Designing a minibinder against a bacterial SDR family oxidoreductase

How do you hold on to a surface that is mostly hydrophobic, with polar groups scattered around it? That is the problem posed by our target, a bacterial SDR family NAD(P)-dependent oxidoreductase, or possibly one domain of it. The site combines helices, strands and loops, and a binder must cover their nonpolar side chains without stranding a charge.

Target sequence: NAGIQHVAPIEEFPTEQFERLIRLMLTAPFIAMKHAFPIMKKQQFGRIINMASVNGLIGFHGKAAYNSAKHGVIGLTKVGALVGAADGITVNEL

Our starting minibinder, 73 residues long: SAHEELLEALAYVLIEVPDEDPERFKKIAKKIVKSVFKDLGLPPSPDFDDMVEFIAEKYEAQLRRRRRRRRRR

Structure prediction before any mutation:
């Protein structure tokens, strides 16, 4: 259980912190998928699971970055499914 | 924490090993985690084994949910 902390309003939220959250929550999954694809292609099977609920790890104060990354991961997963279908790669959402 | 957020994000890219071999999964997961750190320009972490165990725990929880769903009728 984490208490609500004071955070800067949207207009005062540091751009660097937004970029950092996007790197951790969207770029990192992309990189992981990039390196997993050769493995999944070799075995002709792979499953990407998009986990939608991570509220306990991200406070209210990162909502802009969190929601942006969450939607981005969904889009990334859909693109991965489209390009991976010939190699037996499927995509699921939770 | 920022590390937990990263590990949660990495758990989204689960590679389902055909034999459900936990050791093969952990070996692949460790390789991927290291590659993510390298590509992001992050320093190597002494905690890679702990990170792999965290990812494996999330993967096993997903397997348990799938077994429960198949038994629901």
């Amino acid at each position: 259980n984490a208490g609500i902390q004071h955070v800067a309003p949207i207009e005062e939220f540091p751009t660097e912190q937004f970029e950092r959250l996007i790197r951790l929550m969207l770029t990192a999954p992309f990189i992981a998928m990039k390196h997993a694809f050769p493995i999944m292609k070799k075995q002709q099977f792979g499953r990407i699971i998009n986990m939608a609920s991570v509220n306990g790890l991200i406070g209210f104060h990162g909502k802009a970055a969190y929601n942006s990354a969450k939607h981005g991961v969904i889009g990334l997963t859909k693109v991965g499914a489209l390009v991976g279908a010939a190699d037996g790669i499927t995509v699921n959402e939770l | 924490s920022a590390h937990e957020e990263l590990l949660e994000a990495l758990a989204y890219v689960l590679i389902e090993v055909p034999d459900e071999d936990p050791e093969r999964f952990k070996k692949i997961a460790k390789k991927i985690v290291k590659s993510v750190f390298k590509d992001l320009g992050l320093p190597p972490s002494p905690d890679f084994d702990d990170m792999v165990e965290f990812i494996a725990e999330k993967y096993e929880a997903q397997l348990r949910r799938r077994r429960r769903r198949r038994r629901r009728r």

Every structure and outcome here comes from computation, with no measurement behind it. Each step edits the binder and is compared with the best design so far. Residues belong to the binder unless I call them the target's.

Step 1. We begin with p.Ala9Asp/p.Leu40Ala/p.Arg66Leu. Ala9 rests on the target's Pro29, Leu40 on its Ile31, and Arg66 lies near its like-charged Arg47. The variant scores below the start, and no reliable pose emerges. Burying a carboxylate or shrinking the leucine could each be costly.

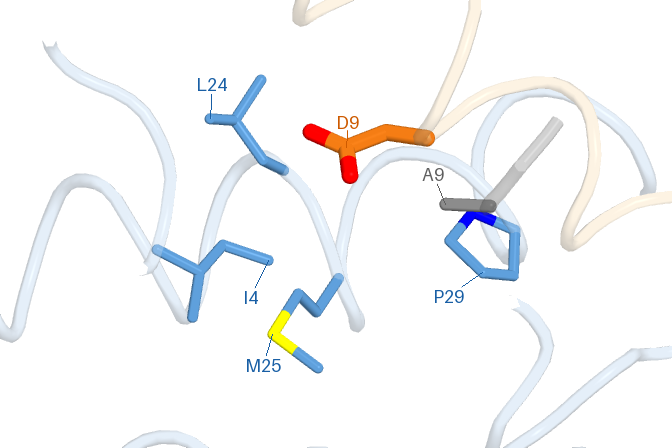
The p.Ala9Asp edit near the target's Leu24, Met25 and Pro29, with the old side chain gray, the new one orange and target residues blue. The close-ups each come from a single predicted structure, whose polar contacts are dashed; the text follows the consensus of the predictions, so the two can differ.

Step 2. Next comes p.Ile15Arg/p.Gln62Asn/p.Arg66Gln. Ile15 packs against the target's Ala36 and Met40, Gln62 grazes its Met51 and Leu94, and Arg66 neighbors its Arg47. Predicted affinity is lower. The binder's placement becomes uncertain, perhaps because arginine brings charge into a hydrophobic patch.

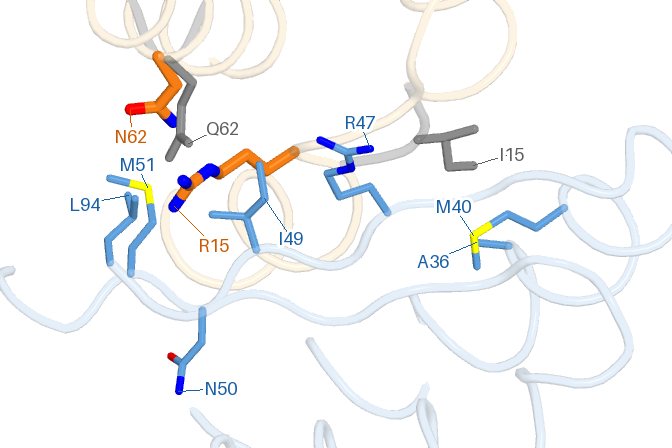
The p.Ile15Arg/p.Gln62Asn edits, laid onto the earlier pose, with the target's Ala36, Met40, Met51 and Leu94.

Step 3. Consider p.Tyr12Gln/p.Asp19Pro. Tyr12, in the first helix, covers the target's Met51 and Val54, while Asp19, in a loop, has no lasting target contact. The pair is predicted to improve binding, and we keep both. Gln12 holds only Met51, and Pro19 stays off the target. Proline might stiffen the loop, but the contacts themselves do not explain the gain.

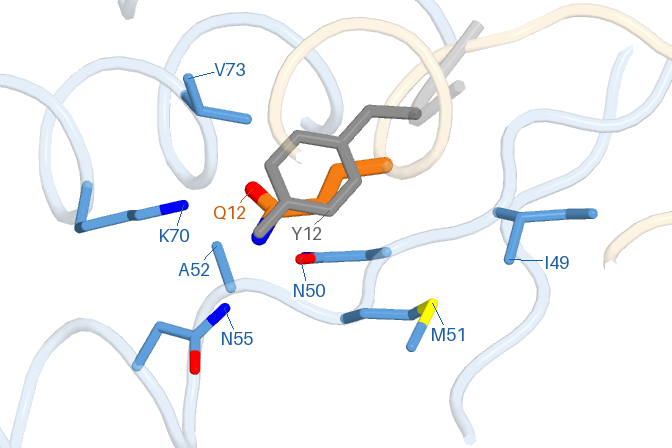
The p.Tyr12Gln edit near the target's Met51, Asn55 and Lys70.

Step 4. Now take p.Val17Phe/p.Ser35Gly/p.Val36Ala. Loop residue Val17 only brushes the target's Ile39, Gln43 and Phe45. In the second helix, Ser35 meets the target's His35, and Val36 its Ala28, Ile31 and Ala32. These edits are predicted to stabilize the complex and are all carried forward. Phe17 packs against the target's Ile39, Met40 and Gln43, while Gly35 and Ala36 make only glancing contact. The ring may fill open space as the smaller residues let the helix settle.

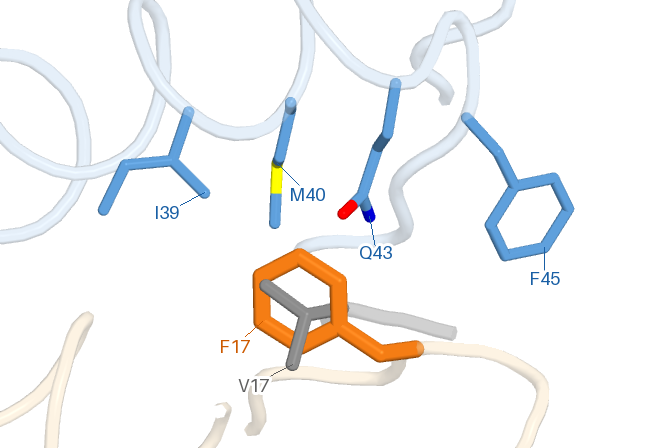
The p.Val17Phe edit among the target's Ile39, Met40, Gln43 and Phe45.

Step 5. In p.Pro18Ala/p.Ile32Val, we edit a proline resting on the target's Phe45 and an isoleucine resting on its Ala32. The result scores far below the best design so far. Both contacts survive, so the cause is unclear; a looser loop or a less complete fit is possible.

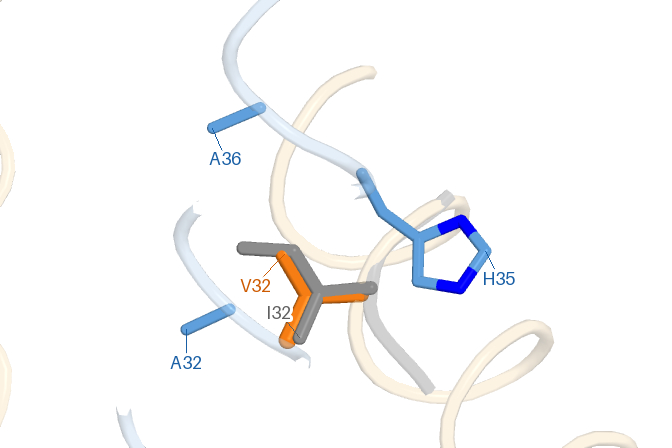
The p.Ile32Val edit beside the target's Ala32, His35 and Ala36.

Step 6. The edit p.Gly35Ala adds one methyl group where glycine skims the target's Ile31 and His35. It is computed to be strongly unfavorable. Ala35 now presses on that histidine, while Glu8 and Gln12 lose the target's Leu57 and Val54. I infer that even a methyl here shifts the binder enough to loosen its first helix.

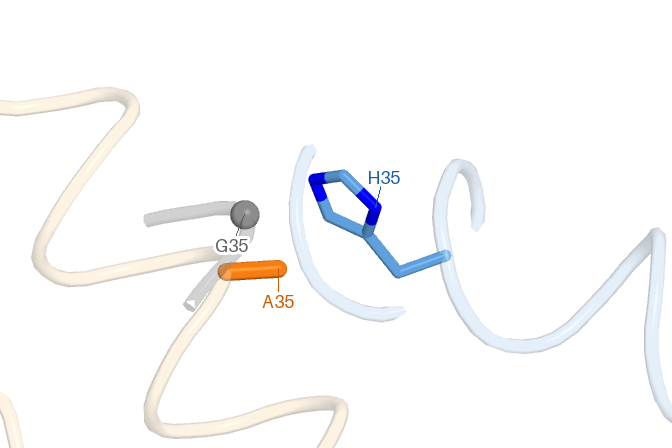
The p.Gly35Ala edit next to the target's His35.

Step 7. We turn to p.Leu6Ile/p.Pro18Ala/p.Gly35Glu. Leu6 lightly touches the target's Leu24 and Ala28, Pro18 sits on its Phe45, and Gly35 skims its Ile31 and His35. Predicted affinity is much lower. Ile6 still grazes Leu24, Ala18 leaves Phe45, and Glu35 packs against the histidine. Glu8 again loses the target's Leu57, consistent with crowding at position 35.

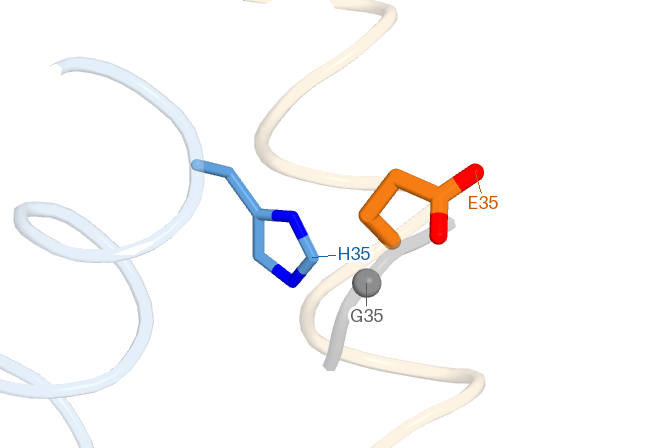
The p.Gly35Glu edit next to the target's His35.

Step 8. Here we have p.Leu14Trp/p.Arg24Lys/p.Asp39Glu. Leu14 pairs its backbone with the target's Ile49 and packs on Ile49 and Met51. Arg24 hydrogen-bonds to the target's Gln43, and Asp39 engages its Ile31, Lys34 and His35. The combination is predicted to impair binding severely. Glu39 keeps its partners, but Trp14 loses Met51 and Lys24 loses Gln43, and either loss could contribute.

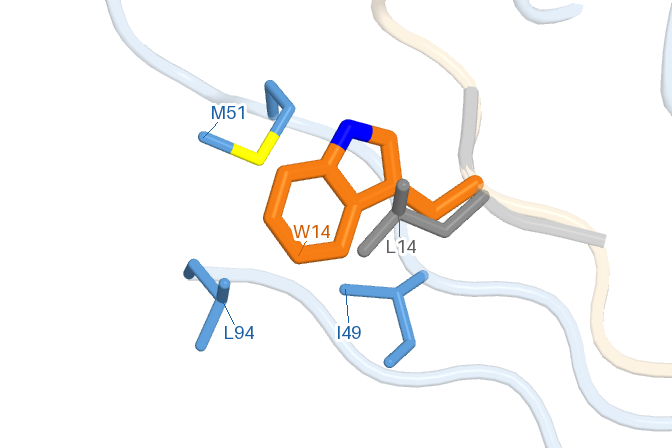
The p.Leu14Trp edit near the target's Ile49, Met51 and Leu94.

Step 9. What about p.Asp39Phe alone? The aspartate packs on the target's Ile31, forms a salt bridge with its Lys34 and hydrogen-bonds to its His35. The edit is predicted to destabilize the complex greatly, leaving no dependable pose. A phenyl ring can make neither polar bond, which likely explains it.

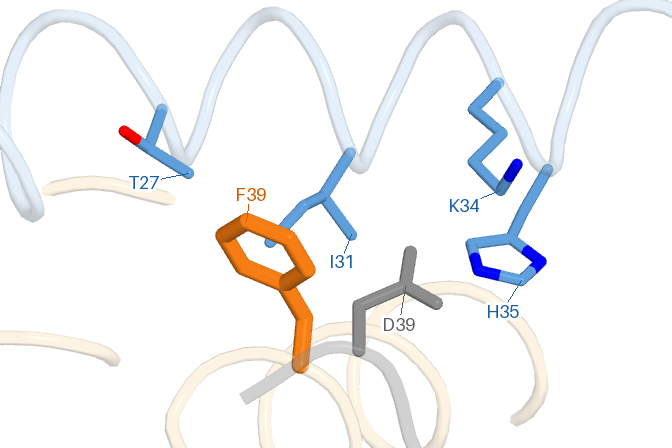
The p.Asp39Phe edit by the target's Ile31, Lys34 and His35.

Step 10. With p.Ala9Tyr/p.Arg24Asn/p.Ile32Val, we change the residues touching the target's Leu24, Gln43 and Ala32, respectively. This design scores well below the best so far. Tyr9 spreads across the target's Leu24, Met25, Val54 and Ile58, but Glu8 and Gln12 lose their hold on Leu57 and Val54. Asn24 hardly reaches Gln43, and Val32 keeps Ala32. The tyrosine may win its contacts by displacing its neighbors.

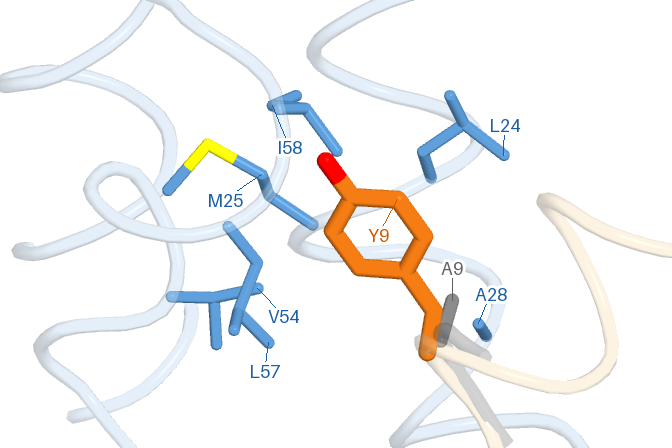
The p.Ala9Tyr edit among the target's Leu24, Met25, Val54 and Ile58.

Step 11. The edit p.Arg66Ile removes a positive charge from the third helix, close to the target's Arg47. Predicted affinity is lower. Ile66 finds no steady partner, and Gln12 slips off the target's Val54. Any relief from repulsion seems not to pay for the change.

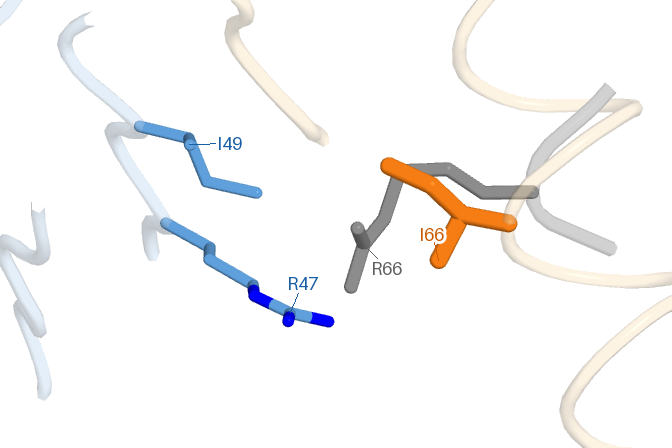
The p.Arg66Ile edit near the target's Arg47 and Ile49.

Step 12. Now p.Arg24Tyr/p.Arg66Ile changes both the arginine bonded to the target's Gln43 and the one near its Arg47. The pair is computed to be about neutral, and we do not adopt it. Tyr24 both hydrogen-bonds to Gln43 and packs against it, while Ile66 grazes the target's Ile49. Given the previous step, tyrosine appears to offset the isoleucine's cost.

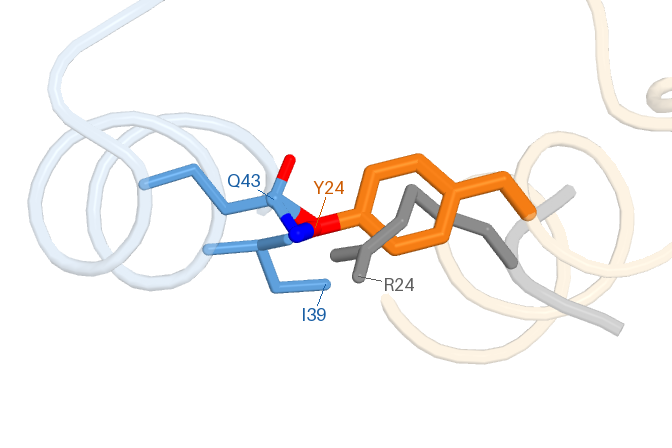
The p.Arg24Tyr edit beside the target's Ile39 and Gln43.

Step 13. The edit p.Ile32Leu swaps isomers against the target's Ala32. It is predicted to impair binding sharply. Yet Leu32 touches more, adding the target's His35 and Ala36, so lost contacts are not the explanation. Isoleucine's branching may simply fit better between the helices.

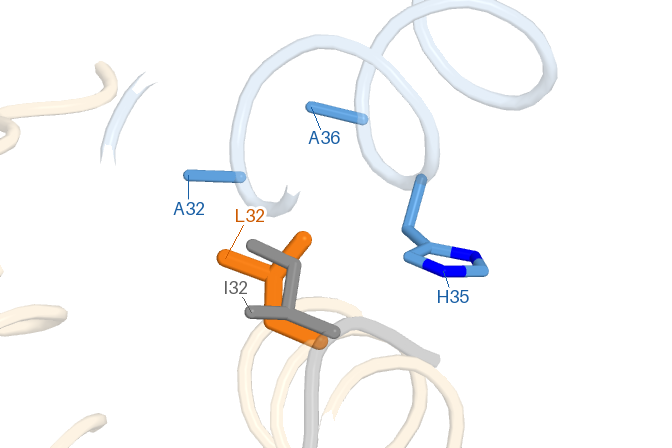
The p.Ile32Leu edit against the target's Ala32, His35 and Ala36.

Step 14. Next is p.Ala9Val/p.Pro18Trp, where alanine meets the target's Leu24 and proline its Phe45. The pair is computed to be highly unfavorable. Both larger residues keep those partners, but Gln12, Leu14 and Phe17 lose packing on the target's Val54, Ile49 and Ile39. Added bulk may pry the intervening segment away.

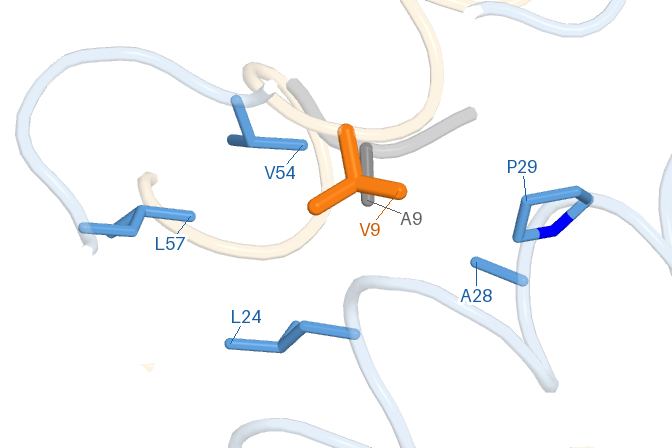
The p.Ala9Val edit near the target's Leu24, Ala28 and Pro29.

Step 15. Take p.Val13Tyr/p.Glu16Arg/p.Phe17His. Val13 sits on the target's Pro29 and Ala32, Glu16 forms backbone and salt-bridge links to its Arg47, and Phe17 covers its Ile39, Met40 and Gln43. Predicted affinity is far lower, and the pose is no longer trustworthy. Crowding, facing positive charges and a more polar ring are all plausible causes.

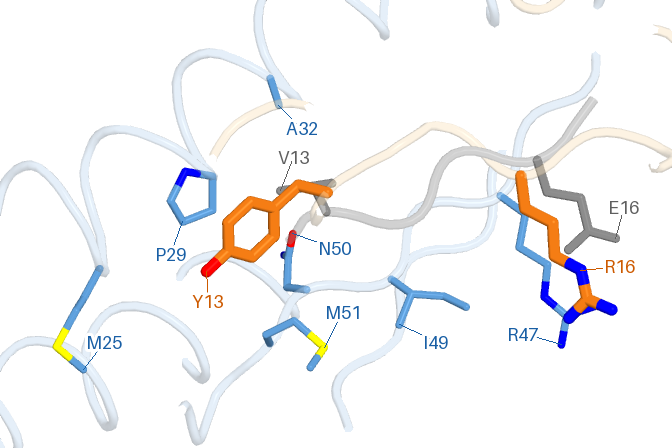
The p.Val13Tyr/p.Glu16Arg edits with the target's Pro29, Ala32 and Arg47.

Step 16. In p.Ile28Arg/p.Ile32Val, the first isoleucine lies on the target's Ala36 and Ile39, the second on its Ala32. The edits are predicted to destabilize the complex substantially. Arg28 trades Ala36 for a hydrogen bond to the target's Gln43, which Phe17 stops packing against, and Val32 adds the target's His35 and Ala36. Valine here has accompanied a large drop each time, though never alone.

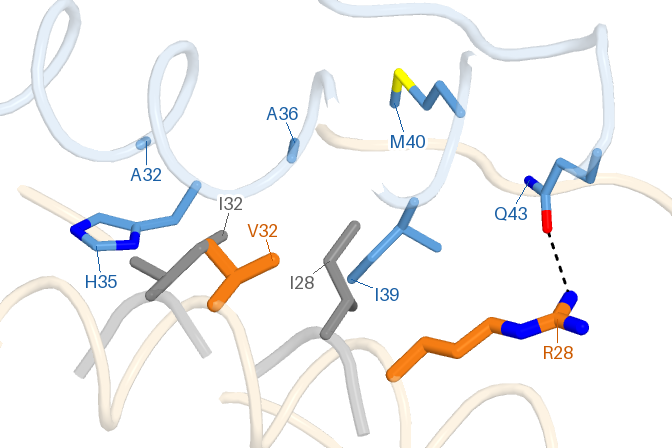
The p.Ile28Arg/p.Ile32Val edits along the target's Ala32, Ala36, Ile39 and Gln43.

Step 17. We come to p.Gln12Met/p.Asp39Glu. Gln12 touches the target's Met51 and Val54, and Asp39 its Ile31, Lys34 and His35. The variant scores below the best design so far. Met12 gains a backbone hydrogen bond to Met51 but loses Val54, while Glu39 keeps its polar bonds but leaves Ile31. The lost packing may outweigh the new bond.

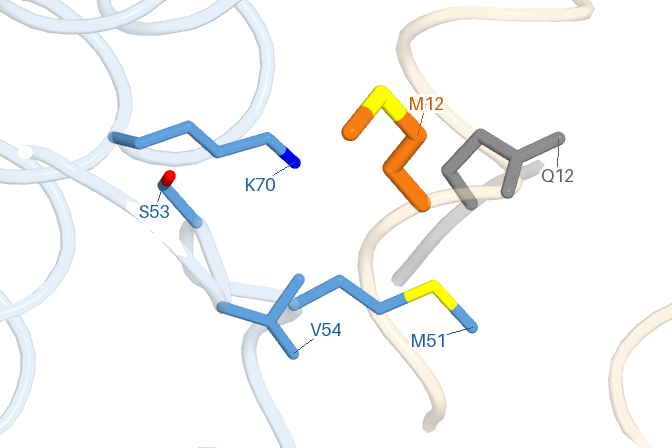
The p.Gln12Met edit near the target's Met51 and Val54.

Step 18. The edit p.Glu16Asp shortens the strand residue that pairs with the target's Arg47 through backbone, packing and charge. It is computed to be favorable, so we keep it. Asp16 makes the same contacts, leaving the gain unexplained, although a shorter side chain may give up less freedom on binding.

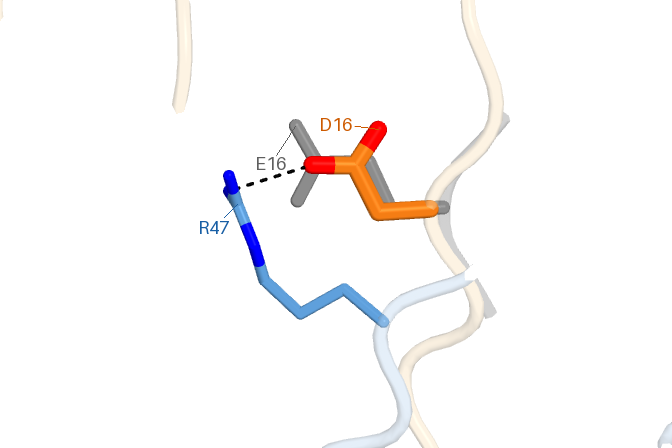
The p.Glu16Asp edit beside the target's Arg47.

Step 19. Now consider p.Leu14Ile/p.Glu20Ile/p.Pro22Leu. Leu14 pairs with and packs on the target's Ile49, whereas Glu20 and Pro22 have no persistent target contact. Predicted affinity is higher, and we retain all three. Ile14 preserves its interactions, Ile20 and Leu22 stay off the target, and Arg66 now packs on Ile49. Isoleucine's preference for strands may help, though the edits cannot be separated.

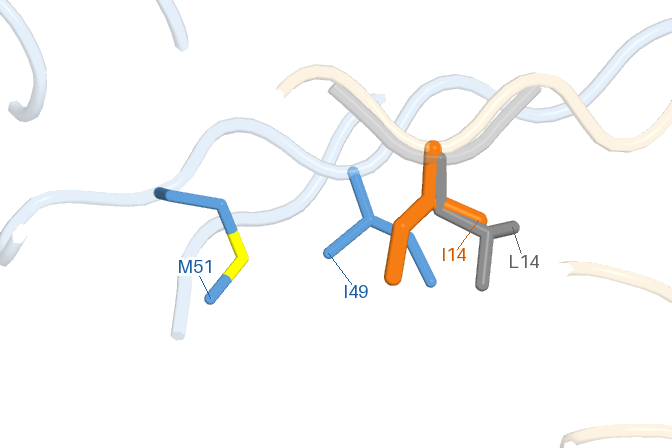
The p.Leu14Ile edit near the target's Ile49 and Met51.

This last design is the best overall, scoring far above the start with a confidently modelled interface: SAHEELLEALAQVIIDFPPIDLERFKKIAKKIVKGAFKDLGLPPSPDFDDMVEFIAEKYEAQLRRRRRRRRRR

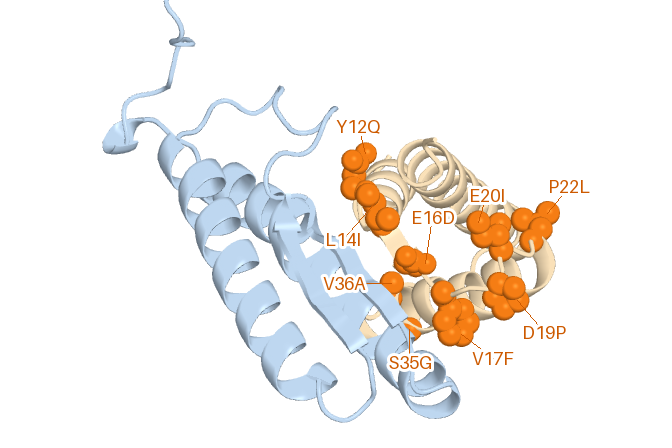
The final complex, with the target pale blue, the binder pale orange and side chains that differ from the start as orange spheres.

So what does this target want? The predictions favor a short binder strand whose backbone pairs with the target's Ile49 and Arg47, with isoleucine at position 14 and aspartate at 16. Around it they favor fitted hydrophobic residues: Val13 on the target's Pro29 and Ala32, Phe17 on its Ile39 and Met40, Pro18 on its Phe45, and Ile28 and Ile32 along its helix. Polar anchors complete the interface, with Asp39 facing the target's Lys34 and His35, and a long hydrogen-bonding side chain at 24, arginine or possibly tyrosine, reaching its Gln43.

The predictions also favor glycine at 35 and, less directly, alanine at 9, with the first helix close enough for Gln12 to touch the target's Val54. They argue against bulk at those small positions, charge in the hydrophobic patches, reshaping Ile32 and removing the carboxylate at 39. On this surface, a side chain that touches more is often predicted to fit worse.